Side-chain swaps in an antibody Fv against a Streptomyces acyl carrier protein

An aspartate on a helix, faced by a pair of antibody arginines, is the most distinctive residue of the starting site on this target, an acyl carrier protein from Streptomyces. All structures here are computer models, and every effect on binding is predicted from them rather than measured.

Target sequence: MDARFTALLRPFLKHTGPDDLTLTPDTDLRALGVDSMQAIELLFAVEDTYGITLPDEELNDTTFATAGSLWRVIAAQLPEEAGERTDDGPVPAPGTGADGRATA

Starting Fv: VH: EVQLVESGAEVKKPGSSVKVSCKASGGSFSEYYISWVRQAPGQGLEWMGRIYPLFDNTRYAQKFQGRVTITADESTSTAYMELSSLRSEDTAVYYCARGLRMFIGLPFAYWGQGTTVTVSS VL: QSALTQPASVSGSLGQSVTISCTGTSSDVGRYGIVSWYQQHPGKAPNLMIYDTTRASGVSNRFSGSKSGNTASLTISGLQAEDEADYYCSSRANPTERVFGGGTKLTVL

The predicted pose of the binder on its target:
């Protein structure tokens, strides 16, 4: 998960400060307040921030289950430069030329 | 709690520019979209654009593309909207608006008091 | 590219109910659209009343939001004199832009 994604995700979660929540790929989004309405808001923010459109088949409970599951779907839509998309690997390196490059 | 306070009324000549400020207090500034919405006398609300200060990411309504510039200063928690090449039809009240926590860009939950801009010769 | 269509005016008598419609497309109102509703009294900033079907904090339970197909509706029951105002719906025009409906003037008779 890159830093830009974690910064985008924080305001959608039930914690109050930017520094009081450590996000990991296993972070449970529903337990932190992302219900179906907020998942739609998060979807729009992701698509706007990264300049992408998530495929309809990815718009499901599995995708929005954890921070890692959502990030993997986002990363799959980014330019190839981001390149290291594994289910259990480290967060992918930022790509060149992608709208979704992290700012940290 | 959350308050948006806009700059004072402006009287401008055609062809000039205006820059309206919107100072936010009572919460995190950078994590919320700040939108600008105007209303000409006797008319409806018109969305002009917005900024996401966290990423300095701006979007403008097509009608205003090329004439509007929205910026943010995180150190002062202030957003700005500048409209150039003013015409008489730009006479309006200009509002800034912010979303809710966990709904950062969807509803316009907090509104500035409005800034009256009058464009006349 | 979408436009939100509202009636220009509606009226109702004290104590009655009135419904204001906001019609768009499936993307701005329908299955994936989220509509918000604003009340505006003369000379005042707009005030958020409803987002989707949720009332904003402090809003009377006389106000309710619903949707069916590509039409969102704001229903005001038990009309009171202070409900006389302009009402706007808002949603997405496309993935990045927002739009307001043309507004509906509510007159309380």
């Amino acid at each position: 998960m890159d830093a830009r994604f974690t910064a985008l995700l924080r305001p959608f979660l039930k914690h109050t400060g930017p520094d009081d929540l450590t996000l990991t790929p296993d972070t449970d989004l529903r337990a932190l307040g992302v219900d179906s309405m907020q998942a739609i808001e998060l979807l729009f923010a992701v698509e706007d921030t990264y300049g992408i459109t998530l495929p309809d088949e990815e718009l499901n409970d599995t995708t929005f289950a954890t921070a890692g599951s959502l990030w993997r779907v986002i990363a799959a839509q980014l330019p190839e430069e981001a390149g290291e998309r594994t289910d259990d690997g480290p967060v992918p390196a930022p790509g060149t030329g992608a709208d979704g490059r992290a700012t940290a | 709690e959350v308050q948006l306070v806009e700059s004072g009324a402006e009287v401008k000549k055609p062809g000039s520019s205006v820059k309206v400020s919107c100072k936010a207090s009572g919460g995190s500034f950078s994590e919320y979209y700040i939108s600008w919405v105007r209303q000409a006398p006797g008319q409806g609300l018109e969305w002009m654009g917005r900024i996401y200060p966290l990423f300095d990411n701006t979007r403008y309504a097509q009608k205003f593309q090329g004439r509007v510039t929205i910026t943010a200063d995180e150190s002062t928690s202030t957003a700005y909207m500048e409209l150039s090449s003013l015409r008489s039809e730009d006479t309006a009240v200009y509002y800034c608006a912010r979303g809710l926590r966990m709904f950062i860009g969807l509803p316009f939950a907090y509104w500035g008091q409005g800034t009256t801009v009058t464009v006349s010769s | 590219q979408s436009a939100l269509t509202q009636p220009a005016s509606v009226s109702g008598s004290l104590g009655q109910s009135v419904t204001i419609s906001c019609t768009g497309t499936s993307s701005d109102v329908g299955r994936y659209g989220i509509v918000s509703w604003y009340q505006q009294h003369p000379g005042k900033a707009p005030n958020l009343m409803i987002y989707d079907t949720t009332r904003a904090s402090g809003v009377s339970n006389r106000f309710s939001g619903s949707k069916s197909g590509n039409t969102a509706s704001l229903t005001i029951s038990g009309l009171q004199a202070e409900d006389e105002a302009d009402y706007y719906c808002s949603s997405r025009a496309n993935p990045t832009e927002r739009v307001f409906g043309g507004g509906t003037k509510l007159t309380v008779l």

Antibody residues are marked HC (heavy chain) or LC (light chain) and numbered sequentially along each chain; unmarked residues are the target's. At the start, the aspartate, Asp48, forms salt bridges with HC Arg50 and HC Arg59. Nearby in CDR-H2, HC Phe55 lies against Arg4, Leu8 and Thr49. CDR-H3 spreads nonpolar side chains over Phe12, Met37, Gln38 and Glu41, while the light chain meets Met37, Ile40 and Phe44.

Swapping LC tyrosine 32 to leucine is predicted to be harmless, but the starting design stays the running best. The tyrosine only grazes Ile40 and Phe44. In a shifted pose the leucine does likewise and also brushes Leu59, so this loose contact seems not to require a ring.

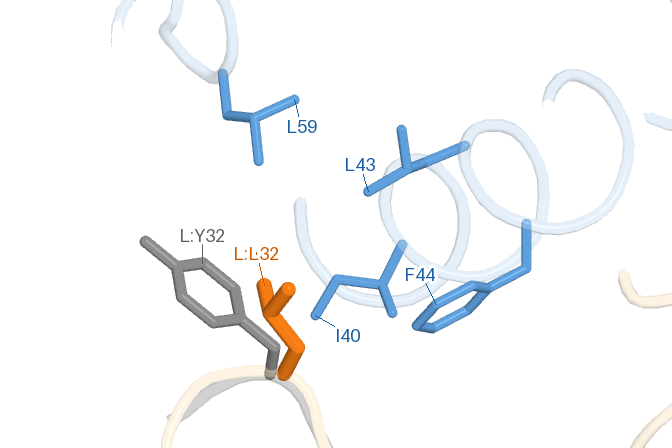
LC tyrosine 32 to leucine, with the old side chain in gray laid onto the new pose, the new one in orange, and target Ile40, Leu43, Phe44 and Leu59 in blue. Here and below, any dashes link polar atoms that lie close in one sampled model; only those that persist from model to model count as bonds in the text.

A mutant combining HC arginine 59 to tryptophan with HC leucine 106 to glycine is expected to be a weaker binder. The arginine holds Asp48 by a salt bridge and a hydrogen bond to its backbone, and the leucine rests on Glu41. The mutant cannot be placed reliably. Losing either the charge or the packing could be responsible.

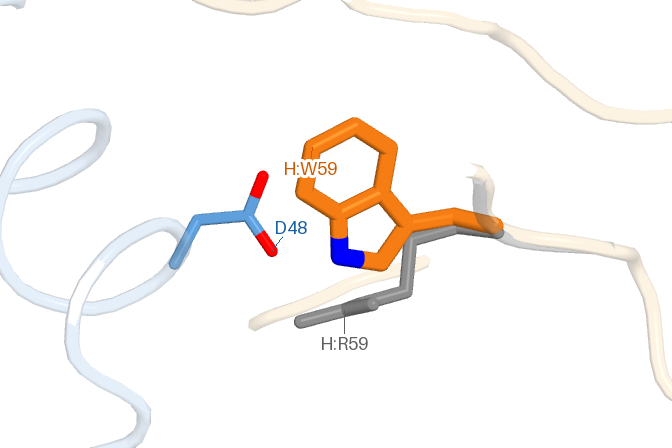
HC arginine 59 to tryptophan, laid onto the earlier pose beside target Asp48.

Computed binding goes down with HC asparagine 57 to tyrosine plus LC isoleucine 34 to alanine. Beforehand, the asparagine skims Asp48 and Thr49, and the isoleucine sits against Met37 and Ile40. Alanine would cover less of that nonpolar patch and tyrosine may crowd its neighbors, but without a trustworthy pose both ideas are conjecture.

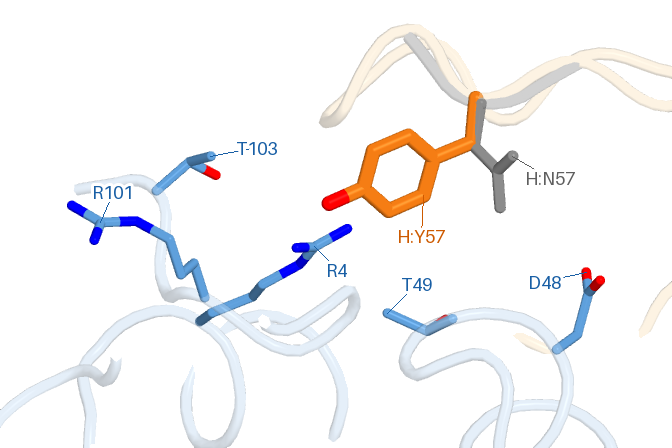
HC asparagine 57 to tyrosine, laid onto the earlier pose near target Arg4, Asp48 and Thr49.

Changing HC phenylalanine 55 to tyrosine together with HC arginine 101 to aspartate is predicted to be harmful. The first swap adds a hydroxyl to the ring lying on Arg4, Leu8 and Thr49. The second reverses a charge in faint contact with Pro11, Leu13 and Thr16. The new contacts are uncertain, and the two effects cannot be separated.

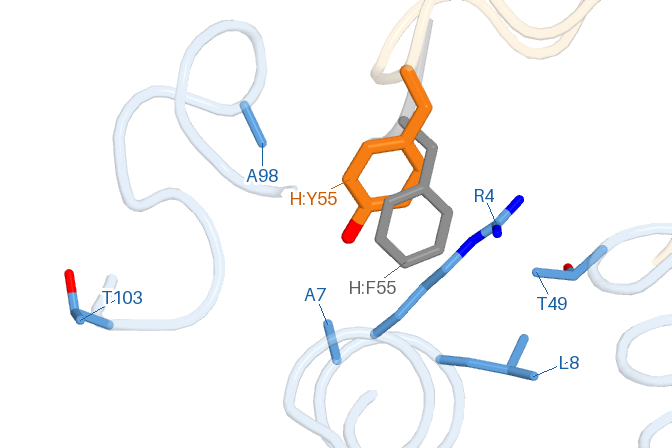
HC phenylalanine 55 to tyrosine among target Arg4, Ala7, Leu8 and Thr49.

HC threonine 58 to isoleucine leaves computed binding about level, and the running best is unchanged. Neither side chain keeps a steady contact with the target.

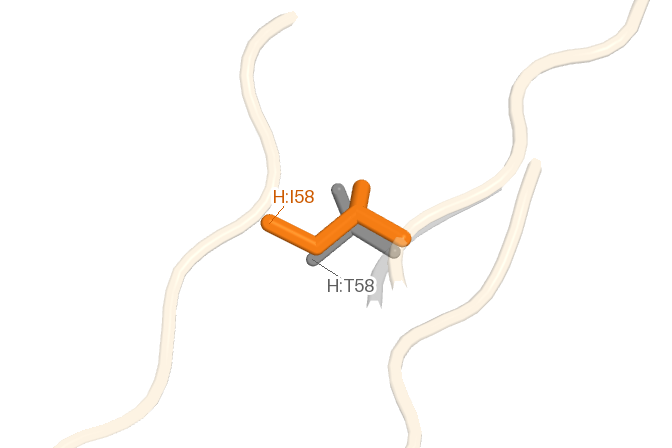
HC threonine 58 to isoleucine, with no target residue near enough to draw.

Pairing HC phenylalanine 55 to leucine with HC asparagine 57 to valine is predicted to be helpful, and this mutant becomes the running best. Leucine keeps the packing against Arg4 and Leu8 but gives up Thr49. Valine settles onto Thr49, which the asparagine hardly reaches. Elsewhere, LC Arg31 gains a salt bridge to Asp56. Two compact nonpolar side chains may fit these helical surfaces better than a ring and an amide, though neither swap can be credited alone.

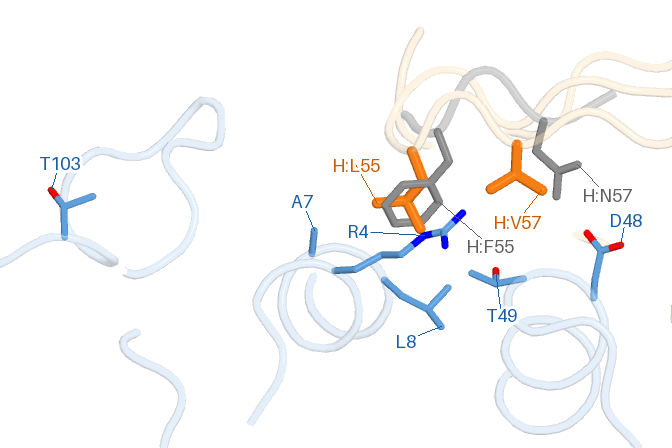
HC phenylalanine 55 to leucine and HC asparagine 57 to valine, with target Arg4, Leu8, Asp48 and Thr49.

With HC methionine 102 to proline, computed binding goes down. In the running best the methionine leans on Gln38, whereas proline merely grazes Pro11. The pose moves, and although HC Arg101 gains a salt bridge to Glu41, HC Leu55 leaves Leu8 and the backbone of HC Gly105 loses its hydrogen bond to Glu41. Proline's short, rigid ring probably both shortens the loop's reach and alters its shape.

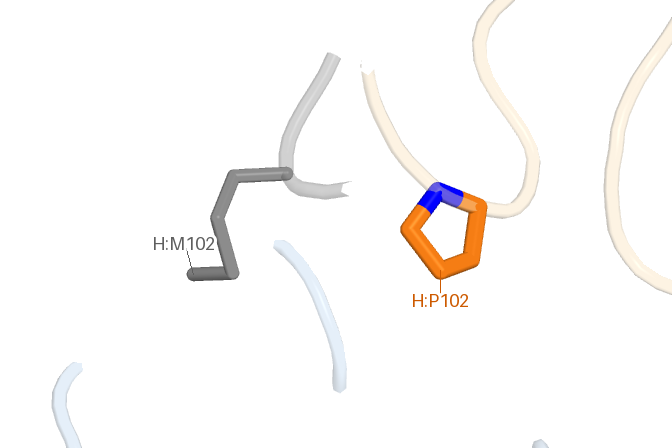
HC methionine 102 to proline, with the old binder laid onto the new pose and no target residue near enough to draw.

HC methionine 102 to glutamine, made alongside LC threonine 96 to histidine, is expected to give a weaker binder. Glutamine retains Gln38, lies against Phe12 and hydrogen bonds to that residue's backbone. Histidine turns a glancing contact with Asp48 into a hydrogen bond. However, HC Leu106 comes off Glu41 and LC Ile34 comes off Phe44. Polar groups must shed water to bond at an interface, so the new bonds may not repay the lost packing. Either swap could be at fault.

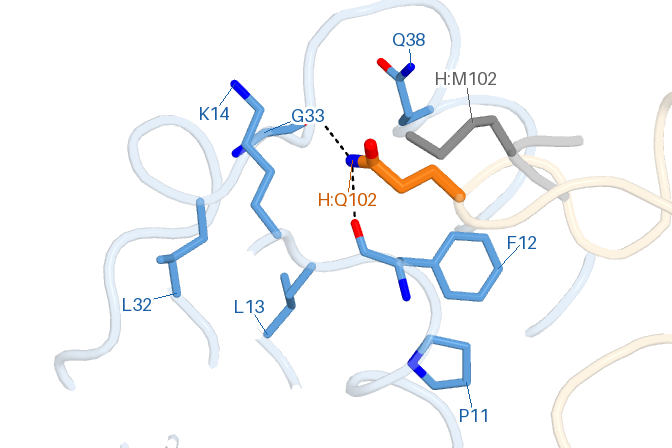
HC methionine 102 to glutamine, with target Pro11, Phe12, Lys14 and Gln38.

Made on the current running best, HC threonine 58 to isoleucine is predicted to be helpful and is carried forward. Neither residue has a lasting target contact, although neighboring HC Arg59 gains packing against Asp48. Any benefit is presumably indirect, and the contacts do not explain why the same swap is neutral in the starting design.

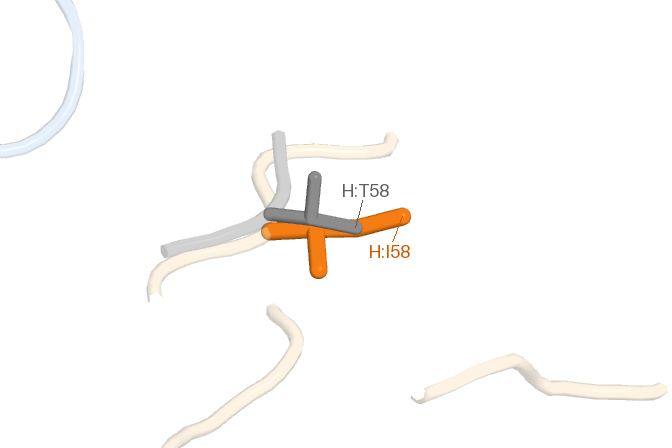
HC threonine 58 to isoleucine, with no target residue within drawing range.

Computed binding drops for the mutant carrying HC arginine 50 to asparagine and HC valine 57 to asparagine. The salt bridge from HC Arg50 to Asp48 disappears, and its shorter replacement finds no steady partner. HC Asn57 stays against Thr49 and adds hydrogen bonds to it and to Arg4, but the pose shifts and HC Phe103 loses Met37. The missing charge pair is a plausible cause, though it is not tested alone.

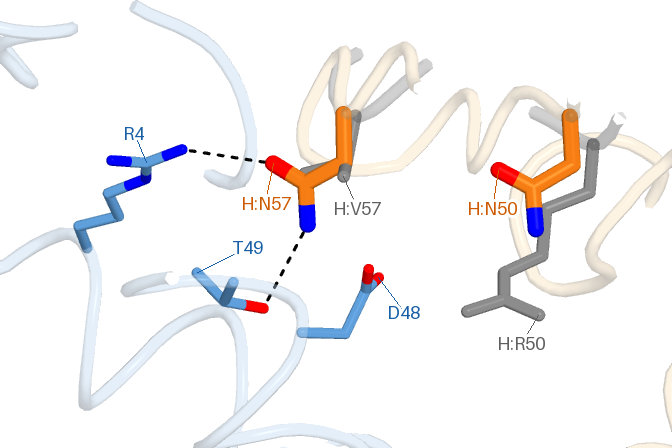
HC valine 57 to asparagine and HC arginine 50 to asparagine, with target Arg4, Asp48 and Thr49.

Swapping HC leucine 55 to tyrosine is predicted to be very harmful. Leucine nestles against Arg4, Ala7 and Leu8, with its backbone hydrogen bonded to Arg4, while the tyrosine mutant has no dependable pose. Both mutants with tyrosine here fare poorly, yet phenylalanine is accommodated at the start. This suggests that the hydroxyl's added length or polarity is hard to fit, beyond any cost of the ring.

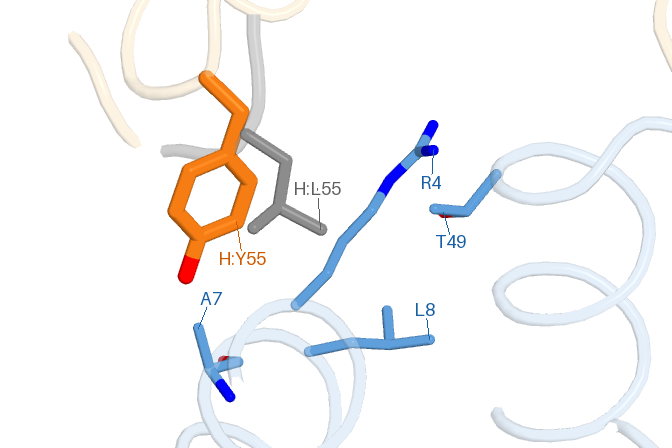
HC leucine 55 to tyrosine beside target Arg4, Ala7, Leu8 and Thr49.

Computed binding goes up with HC glycine 105 to leucine, which joins the running best. Glycine offers only a backbone hydrogen bond to Glu41. Leucine preserves it and lays a side chain across Phe44 and Ala45, probably covering nonpolar surface that glycine leaves unused. HC Met102 also gains Phe12 and Leu13, and the backbone of HC Leu106 bonds to Glu41. These gains apparently outweigh losses that include the hydrogen bond from HC Tyr33 to Asp48 and a salt bridge from LC Arg31 to Glu47.

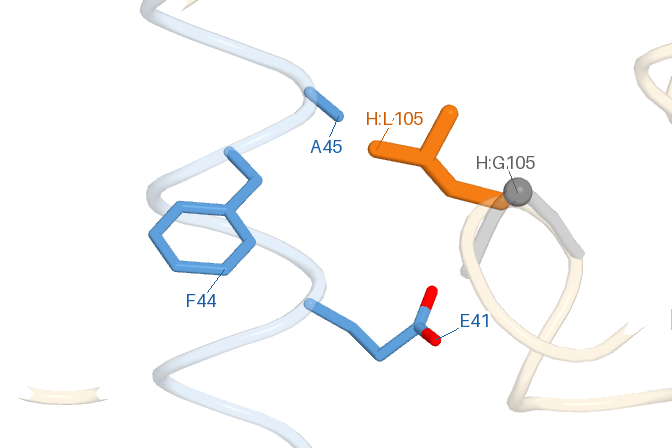
HC glycine 105 to leucine, with target Glu41, Phe44 and Ala45.

A weaker binder is expected from HC methionine 102 to arginine. Methionine now lies against Phe12, Leu13, Lys14 and Gln38. Arginine keeps the latter two and hydrogen bonds to the backbone of Gly33, but it gives up Phe12 and Leu13 and brings a positive charge close to Lys14. Repulsion and lost nonpolar contact are the likely costs. Taken with the proline and glutamine mutants, this points to a preference for a flexible, nonpolar side chain.

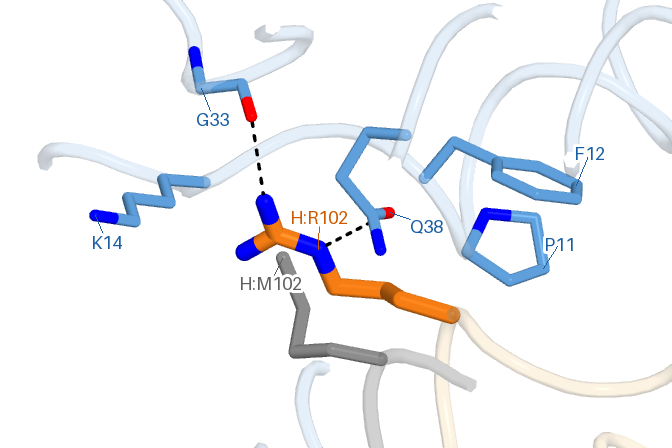
HC methionine 102 to arginine, with the old binder laid onto the new pose near target Phe12, Lys14, Gly33 and Gln38.

LC arginine 98 to threonine is predicted to make little difference and is not kept. Neither residue engages the target steadily. The pose shifts, with LC Arg31 gaining a salt bridge to Glu47 while HC Met102 loses Leu13 and HC Leu105 loses Ala45, so gains and losses may roughly cancel.

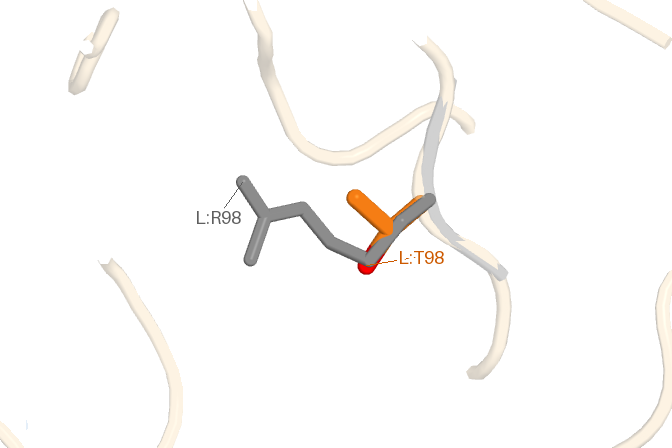
LC arginine 98 to threonine, with the old binder laid onto the new pose and no target residue near enough to draw.

Changing HC tyrosine 52 to serine lowers computed binding. Tyrosine touches Leu8 and Pro11 only lightly, and serine makes no steady contact. As the pose moves, HC Glu31 and HC Leu54 both lose Pro11, which HC Met102 picks up. The ring may help position its neighbors, which would make it more important than its own contacts suggest.

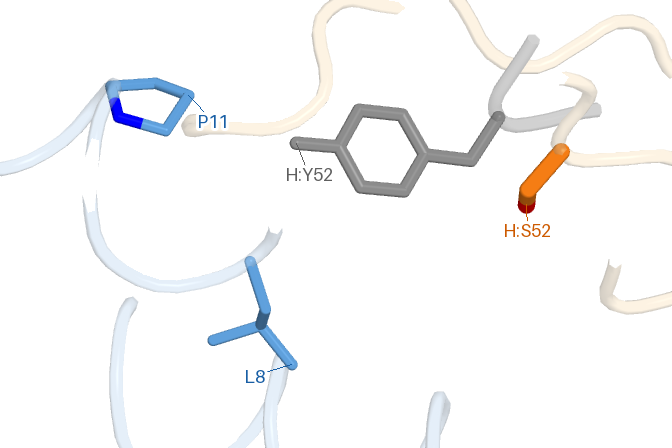
HC tyrosine 52 to serine, with target Leu8 and Pro11.

The framework swap LC tyrosine 51 to phenylalanine is predicted to be harmless, and the running best stands. Tyrosine presses against Met37 and Glu41 and hydrogen bonds to the latter, whereas phenylalanine just brushes Glu41. Those contacts seem to add little overall, perhaps because water can replace the hydroxyl.

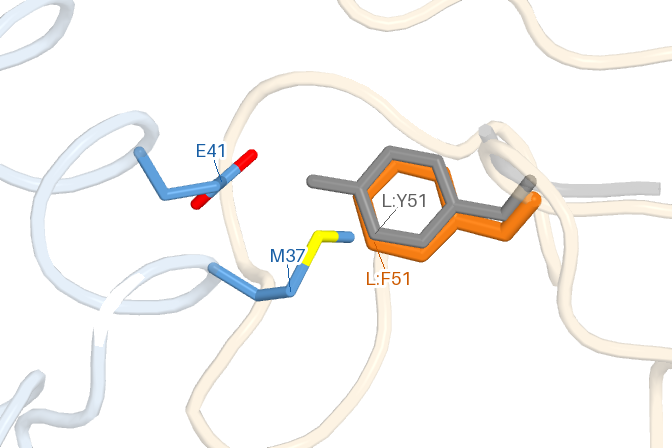
LC tyrosine 51 to phenylalanine, with target Met37 and Glu41.

The best design overall carries four HC swaps: phenylalanine 55 to leucine, asparagine 57 to valine, threonine 58 to isoleucine and glycine 105 to leucine. It is expected to be a far stronger binder than the starting design, with moderate confidence in its modelled interface.

Final Fv: VH: EVQLVESGAEVKKPGSSVKVSCKASGGSFSEYYISWVRQAPGQGLEWMGRIYPLLDVIRYAQKFQGRVTITADESTSTAYMELSSLRSEDTAVYYCARGLRMFILLPFAYWGQGTTVTVSS VL: QSALTQPASVSGSLGQSVTISCTGTSSDVGRYGIVSWYQQHPGKAPNLMIYDTTRASGVSNRFSGSKSGNTASLTISGLQAEDEADYYCSSRANPTERVFGGGTKLTVL

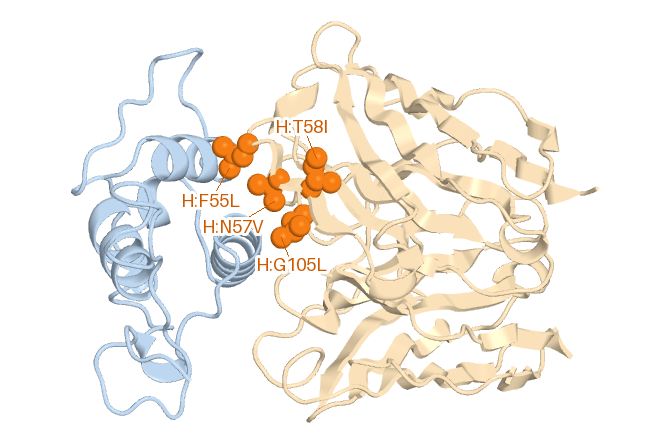
The whole final complex, with the target in pale blue, the binder in pale orange and the side chains that differ from the start as orange spheres.

Against this target, the predictions favor well-fitted nonpolar side chains around a charged anchor. HC Arg50 and HC Arg59 pair with Asp48 and appear worth keeping, although each is replaced only alongside another swap. Compact aliphatic residues at HC 55 and HC 57 together suit Arg4, Leu8 and Thr49, and isoleucine at HC 58 helps once they are present. In CDR-H3, the models favor methionine at HC 102 against Phe12 and Gln38, and leucine at HC 105 over Phe44 and Ala45, with the loop's backbone bonded to Glu41. LC 32, LC 51 and LC 98 tolerate the swaps tried. The predictions argue against tyrosine at HC 55, proline or a positive charge at HC 102, trimming HC Tyr52 to serine, and giving up established packing merely to add hydrogen bonds.